Student: The target is the archaeal small ribosomal subunit protein uS10: MQQARVKLRSTSQEKVDDLAEEIVEIGDEYEAEISGPVPLPTKNMNITTRKAPDGEGSSTIERYEMHVHKRLIDVKDSERALRQVMRVHVPEGVDIEIELME

The starting nanobody, numbered sequentially rather than by an antibody scheme, is: ELQLVESGGGLVQAGGSLTVSCAASGRSIRDYLLGWSRQAPGKERELVAVINTNGFAAYADTVKGRFTISRDNAKNTLYLQMNSLKPEDTAMYYCAADDDAAPDILYWGQGTQVTVSG

Folding the sequences together gives this model.
Amino acid sequence: MQQARVKLRSTSQEKVDDLAEEIVEIGDEYEAEISGPVPLPTKNMNITTRKAPDGEGSSTIERYEMHVHKRLIDVKDSERALRQVMRVHVPEGVDIEIELME
Amino acid sequence: ELQLVESGGGLVQAGGSLTVSCAASGRSIRDYLLGWSRQAPGKERELVAVINTNGFAAYADTVKGRFTISRDNAKNTLYLQMNSLKPEDTAMYYCAADDDAAPDILYWGQGTQVTVSG
């Protein structure tokens, strides 16, 4: 039976943890075996932007660092739970990746 | 009644590419969770890729990075683009649809054969 490995990423720790809890609740409702949520190492991302021109005639490049919070959840032993996880509402600012495994 | 018909299967060399399609009729696929499964001879059917109503997709680890599932609700069609094909991808490929309103009901197509040689 295949399992789902769910990876959540967001700059918002609250949103990632809230979504992780919802996924665990889906697994419990459909009697899936849940592993996690496991926090993964925070990823630092550098974001380079060009400031909008304001009449100065020069280009300004800004660099931002932001922290990306990550959680890992495995959902096992229930195809029904897997399908319901695919239907979960993902809040704005959260990225979800699901990998189907053996 | 939703009906699904796969097409686009065939023989392809290892390392090659192929697109399979699933044409739906009778109802719009807009509100369905859609997927591709495959079954090789003597093996159990396995889920290859799933795509939800918003276009979010999940893939089996054996095909991740090589296969792309997509849906075109206007054409009522589901696609699977298969790249970098391997002999172990040889299987009958089935599309499936799962209705949110009736989650115990799955609709299946008849399948299309994909054979990867070399």

All structures and binding outcomes here are computed predictions, not laboratory measurements.

The binder's D98, in CDR3, forms salt bridges with target R83 and R87. Is D98Y harmful or helpful?

Tutor: Very harmful, the prediction suggests. No reliable binding arrangement emerges, probably because neutral tyrosine cannot balance those positively charged arginines.

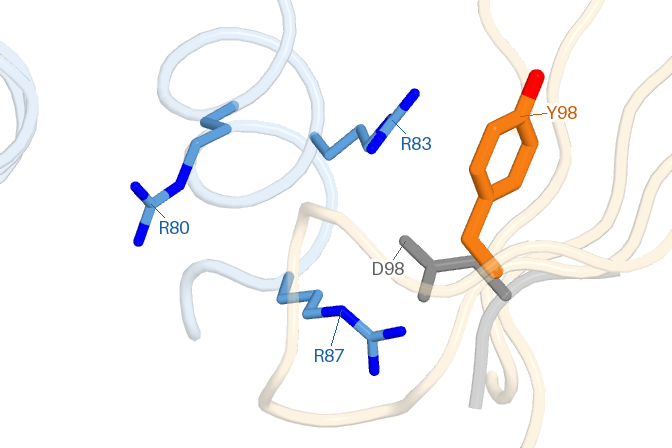
D98Y near target R80, R83 and R87, with the old side chain gray, the new one orange and target residues blue. Each close-up shows one of several predicted models, with close polar atoms joined by dashes; some don't hold up in repeat predictions, and the text doesn't count them.

Student: Binder L33, in CDR1, rests against target R83 and M86, while binder D98 and D100 both pair with target R87. What happens with L33F/D98S/D100L?

Tutor: Predicted binding drops sharply, and the nanobody's placement becomes uncertain. Losing two negative charges is a plausible cause, though the changes cannot be separated.

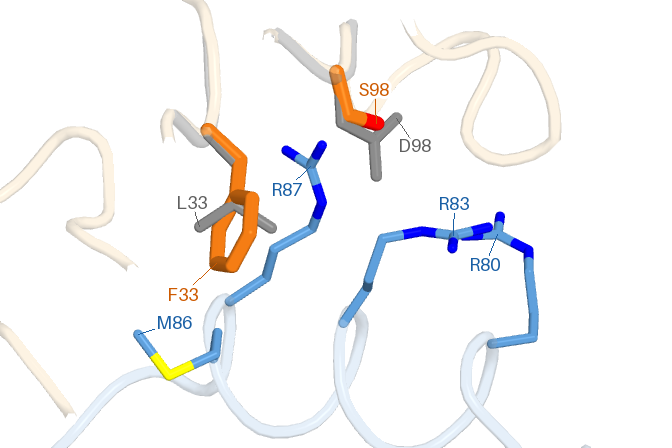
L33F and D98S, overlaid on the earlier pose, with target R80, R83, M86 and R87.

Student: Would L33Q alone, at that contact with target R83 and M86, give me a better binder?

Tutor: No, a far worse one is predicted, with no dependable complex. Polar glutamine presumably suits the methionine and the arginine's hydrocarbon stem less than leucine does.

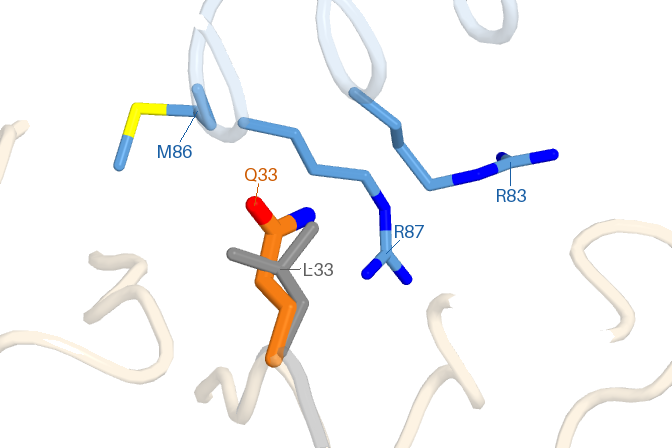
L33Q beside target R83, M86 and R87.

Student: Binder Y59, in CDR2, shares a backbone hydrogen bond with target L100. How does Y59F affect the bound state?

Tutor: Its modelled stability is about the same. The backbone bond persists and the hydroxyl seems dispensable. The starting design remains the running best.

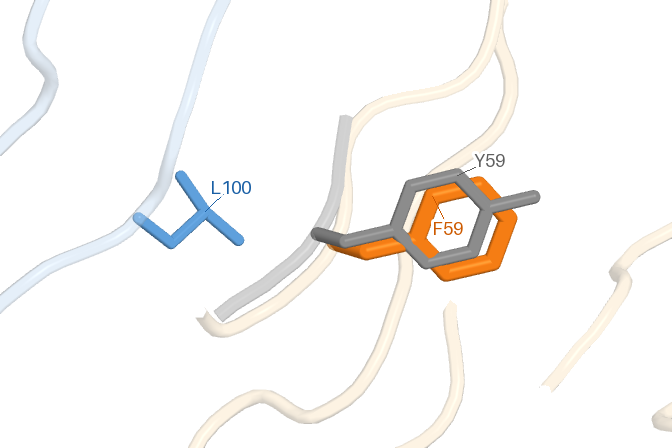
Y59F beside target L100.

Student: Binder L33 and V50 touch target M86, and binder D100 pairs with target R87. What is L33E/V50Y/D100Q likely to do?

Tutor: Likely diminish binding greatly. The prediction finds no convincing fit. Charge and bulk beside the methionine could contribute, as could the missing salt bridge.

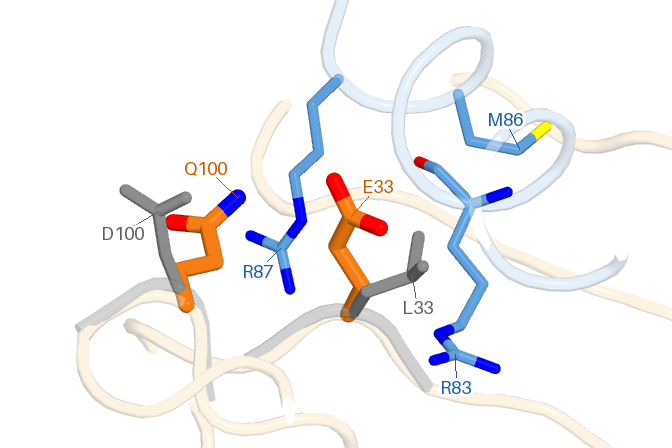
L33E and D100Q, overlaid on the earlier pose, with target R83, M86 and R87.

Student: Does D98E, at the acid bridging target R83 and R87, weaken or strengthen binding?

Tutor: It strengthens predicted binding, and this design becomes the running best. Glutamate keeps both salt bridges and a backbone hydrogen bond to target R87. Binder E98 and L33 now also lie against that arginine, while binder D100 loses its packing there. The extra methylene may let the charge reach this helix more comfortably.

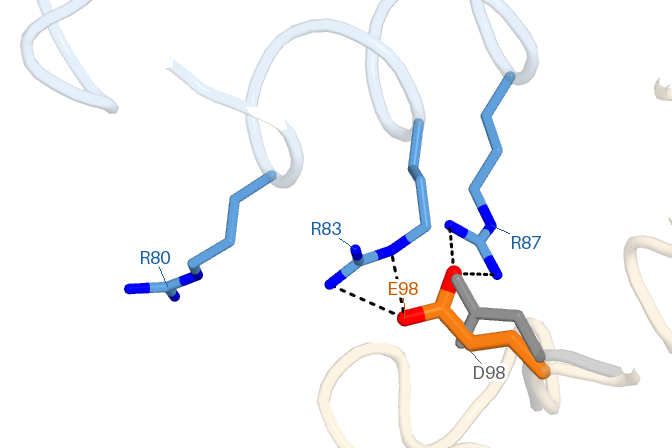
D98E with target R80, R83 and R87.

Student: Binder F56, in CDR2, covers target M86, I96 and I98. Does F56I help or harm?

Tutor: It is predicted to harm binding. Isoleucine touches target V90 and I96 but leaves M86 and I98. Binder N52 and A58 gain contacts with target M86 and L100, respectively, but these apparently cannot replace a ring spanning helix and strand.

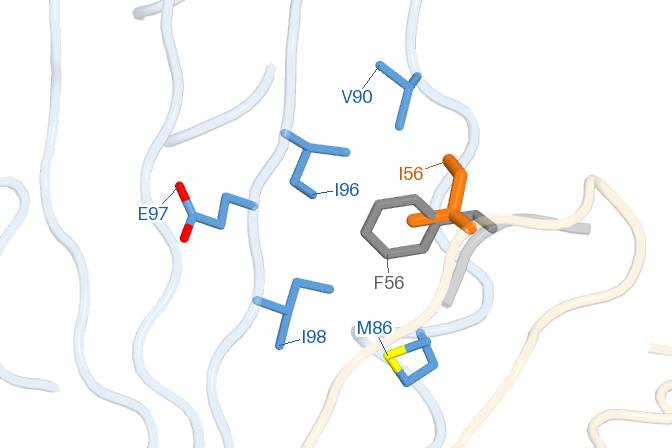
F56I among target M86, V90, I96 and I98.

Student: Binder D100 still has its salt bridge to target R87. What happens if I introduce D100Y?

Tutor: Computed binding falls steeply, leaving no trustworthy arrangement. The arginine probably needs a negative partner here.

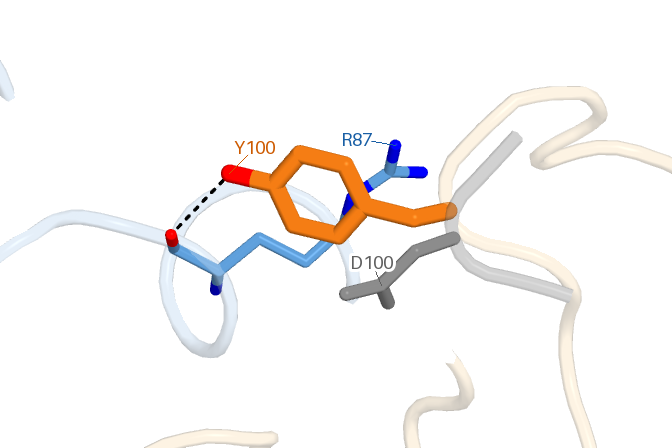
D100Y beside target R87.

Student: Would Y59L, at the backbone link to target L100, make a better binder?

Tutor: No, a roughly equivalent one is expected, so it is not carried forward. The link survives, and binder A58 gains contact with target L100. An aromatic ring seems unnecessary.

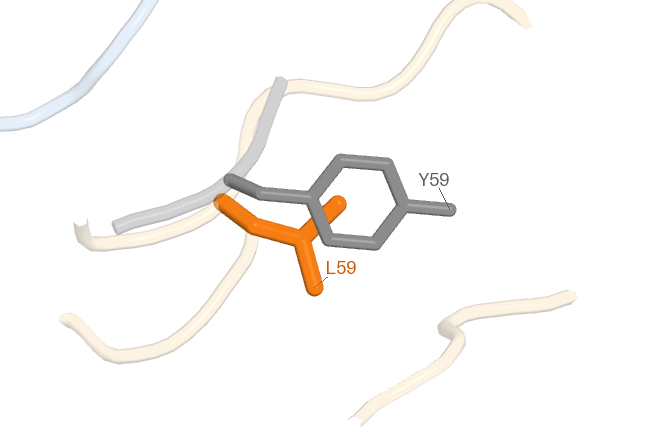
Y59L on the binder.

Student: How would you characterise the impact of Y59N at that same link?

Tutor: The modelled bound state is strongly destabilised, with no clear docking position. A backbone contact alone does not explain that. Since tyrosine, phenylalanine and leucine all serve, a hydrophobic side chain may support the nanobody's local fold.

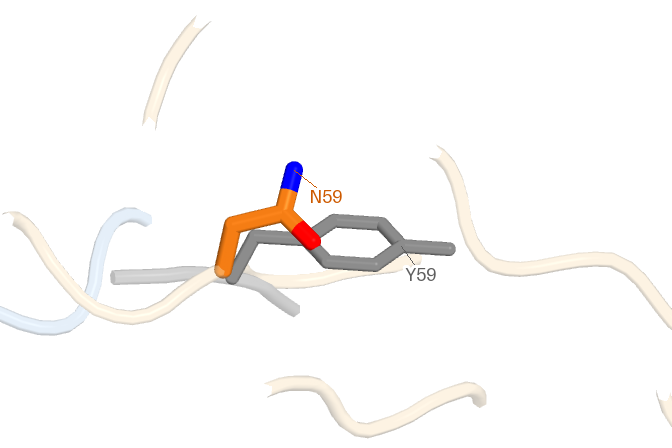
Y59N on the binder.

Student: Binder L106, in CDR3, leans on target R83. What is L106E likely to do?

Tutor: Greatly diminish binding, by prediction, and the complex is no longer well defined. An acid near arginine sounds attractive, but this spot may depend on nonpolar contact with the arginine's stem.

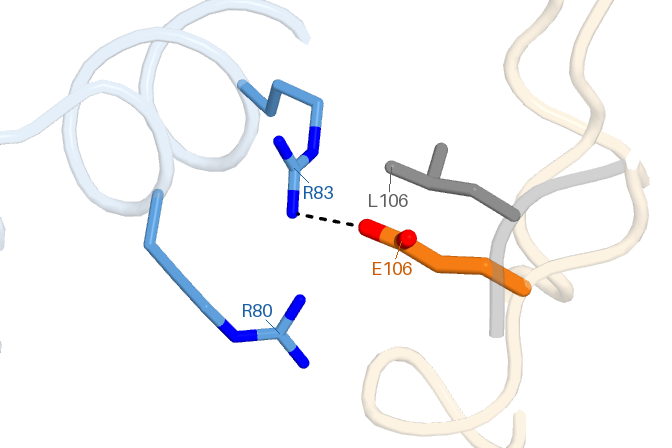
L106E near target R80 and R83.

Student: Does F56W, enlarging the ring over target M86, I96 and I98, weaken or strengthen binding?

Tutor: It weakens predicted binding severely. Tryptophan keeps those partners and adds target V90, so the contacts do not explain the loss. With isoleucine also worse, the patch may prefer phenylalanine's size and shape.

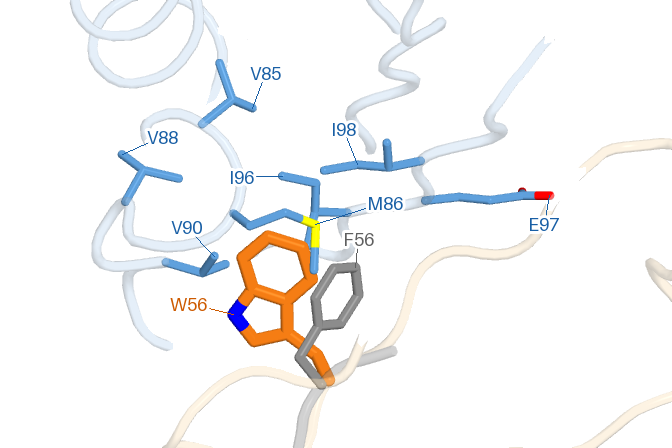
F56W among target M86, V90, I96 and I98.

Student: Binder D31 and Y32 have no steady target contact, and binder D99 makes a backbone hydrogen bond to target R87. Is D31N/Y32F/D99E harmful or helpful?

Tutor: Helpful, according to the prediction, and all three join D98E in the running best. Binder N31 and F32 still lack steady contacts, and binder E99 only grazes target R87. The contacts offer no explanation, and no single change can take the credit.

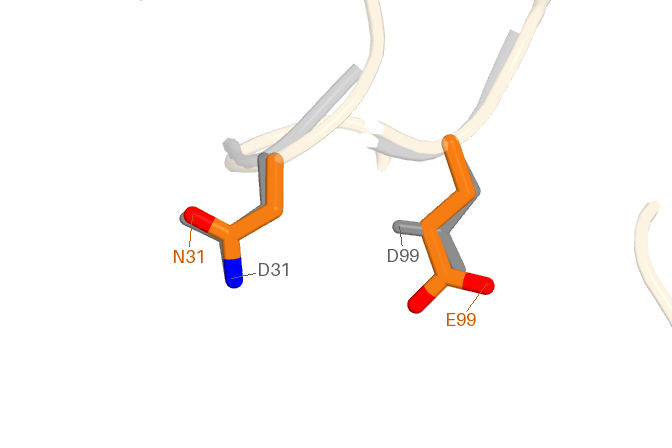
D99E and D31N on the binder.

Student: Binder N52 hydrogen-bonds to target M86's backbone, binder A58 touches target M86 and I98, and binder D104 forms salt bridges with target R80 and R83. What happens with N52Y/A58Y/D104Y?

Tutor: Expected binding decreases drastically, with no credible placement. Tyrosines may crowd the snug CDR2 contacts or disrupt polar ones, but their individual effects are unknown.

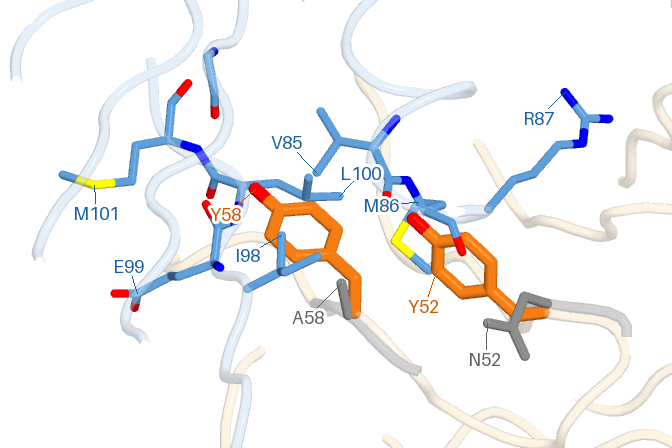
A58Y and N52Y, overlaid on the earlier pose, with target M86, R87, I98 and L100.

Student: Would D104G, removing the CDR3 acid paired with target R80 and R83, give me a better binder?

Tutor: Yes, a better one is predicted, and it becomes the running best. Glycine scarcely reaches either arginine, so contacts do not account for the gain. Perhaps its flexible backbone lets the loop settle with less strain.

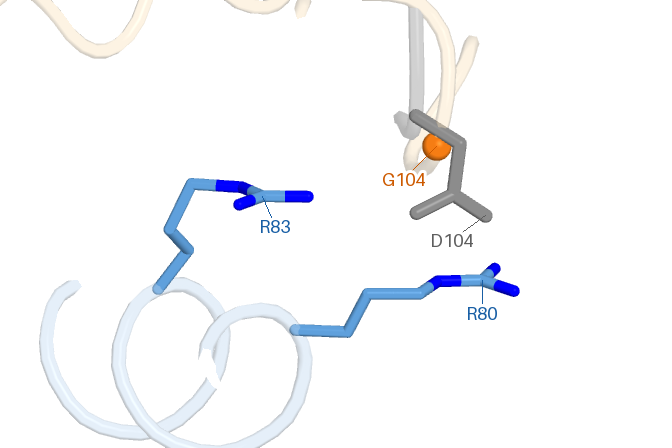
D104G near target R80 and R83.

Student: Binder F56 covers target M86, I96 and I98, while binder E98 pairs with target R83 and R87, and binder D100 with the latter. How does F56L/E98D/D100E affect the bound state?

Tutor: It is greatly destabilised in the prediction. Leucine reaches only target I96. Binder D98 keeps its salt bridges but, like binder L33, stops packing against target R87, and binder E100 touches that arginine without a salt bridge. These losses may add up, despite new contacts from binder N52 and A58.

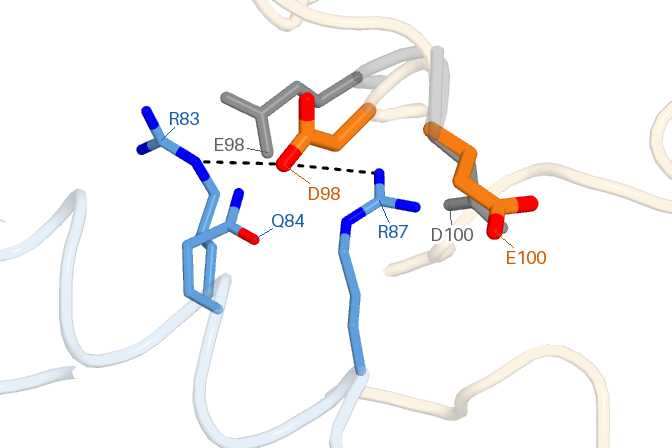
E98D and D100E with target R83, Q84 and R87.

Student: Binder D100 both touches target R87 and pairs with its charge. What is D100W likely to do?

Tutor: Likely reduce binding a great deal. Tryptophan still lies against the arginine, and binder E99 gains a backbone hydrogen bond to it, but the salt bridge and binder L33's contact there disappear. Packing seems a poor substitute for charge.

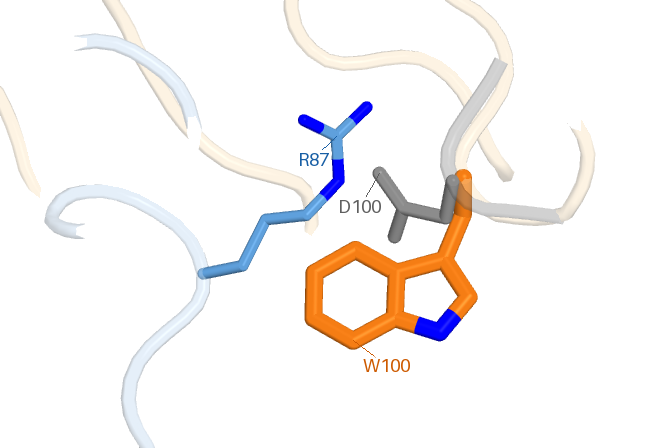
D100W beside target R87.

Student: Besides that D100 salt bridge, binder P103 brushes target R80 and Q84, and binder L106 rests on target R83. Does D100F/P103A/L106T weaken or strengthen binding?

Tutor: It weakens modelled binding greatly, and no reliable complex emerges. That fits the earlier losses at binder positions 100 and 106, though no change is isolated here.

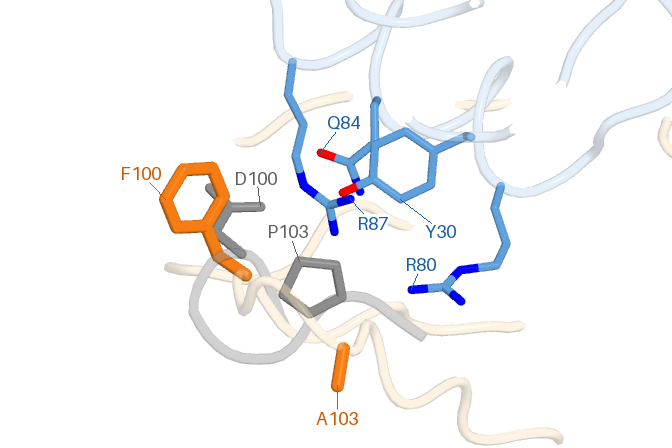
D100F and P103A, overlaid on the earlier pose, with target Y30, R80, Q84 and R87.

Student: Which design is best overall?

Tutor: The one carrying D31N/Y32F/D98E/D99E/D104G, which has a confidently modelled interface and is predicted to bind far better than the start: ELQLVESGGGLVQAGGSLTVSCAASGRSIRNFLLGWSRQAPGKERELVAVINTNGFAAYADTVKGRFTISRDNAKNTLYLQMNSLKPEDTAMYYCAAEEDAAPGILYWGQGTQVTVSG

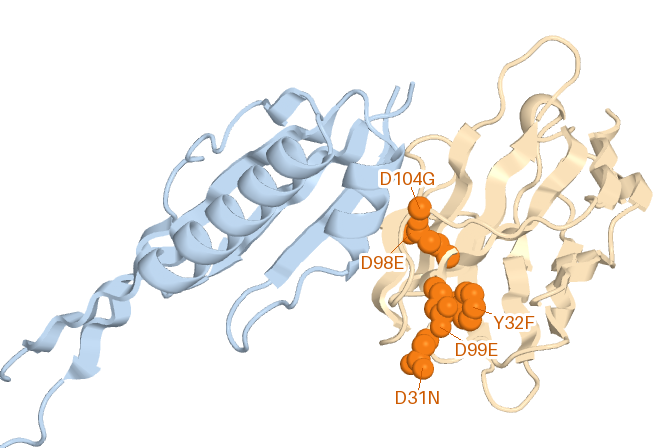
The final complex, with the target pale blue, the binder pale orange and side chains that differ from the start as orange spheres.

Student: What does this target want from a binder?

Tutor: The predictions favor well-placed acids facing the target's helical R83 and R87: glutamate at binder position 98 and aspartate at 100. They also favor leucines at binder 33 and 106 against that helix, and phenylalanine at 56 across target M86, I96 and I98.

Binder 59 bonds through its backbone to the target strand at L100, and accepts tyrosine, phenylalanine or leucine but not asparagine. Binder V50, N52 and A58 surround target M86, though the evidence against enlarging them comes only from combined changes. Not every salt bridge appears useful, since glycine is favored over aspartate at binder 104.

On the binder, the predictions argue against aromatics at 98 or 100, polar replacements for the two leucines, and either isoleucine or tryptophan at 56.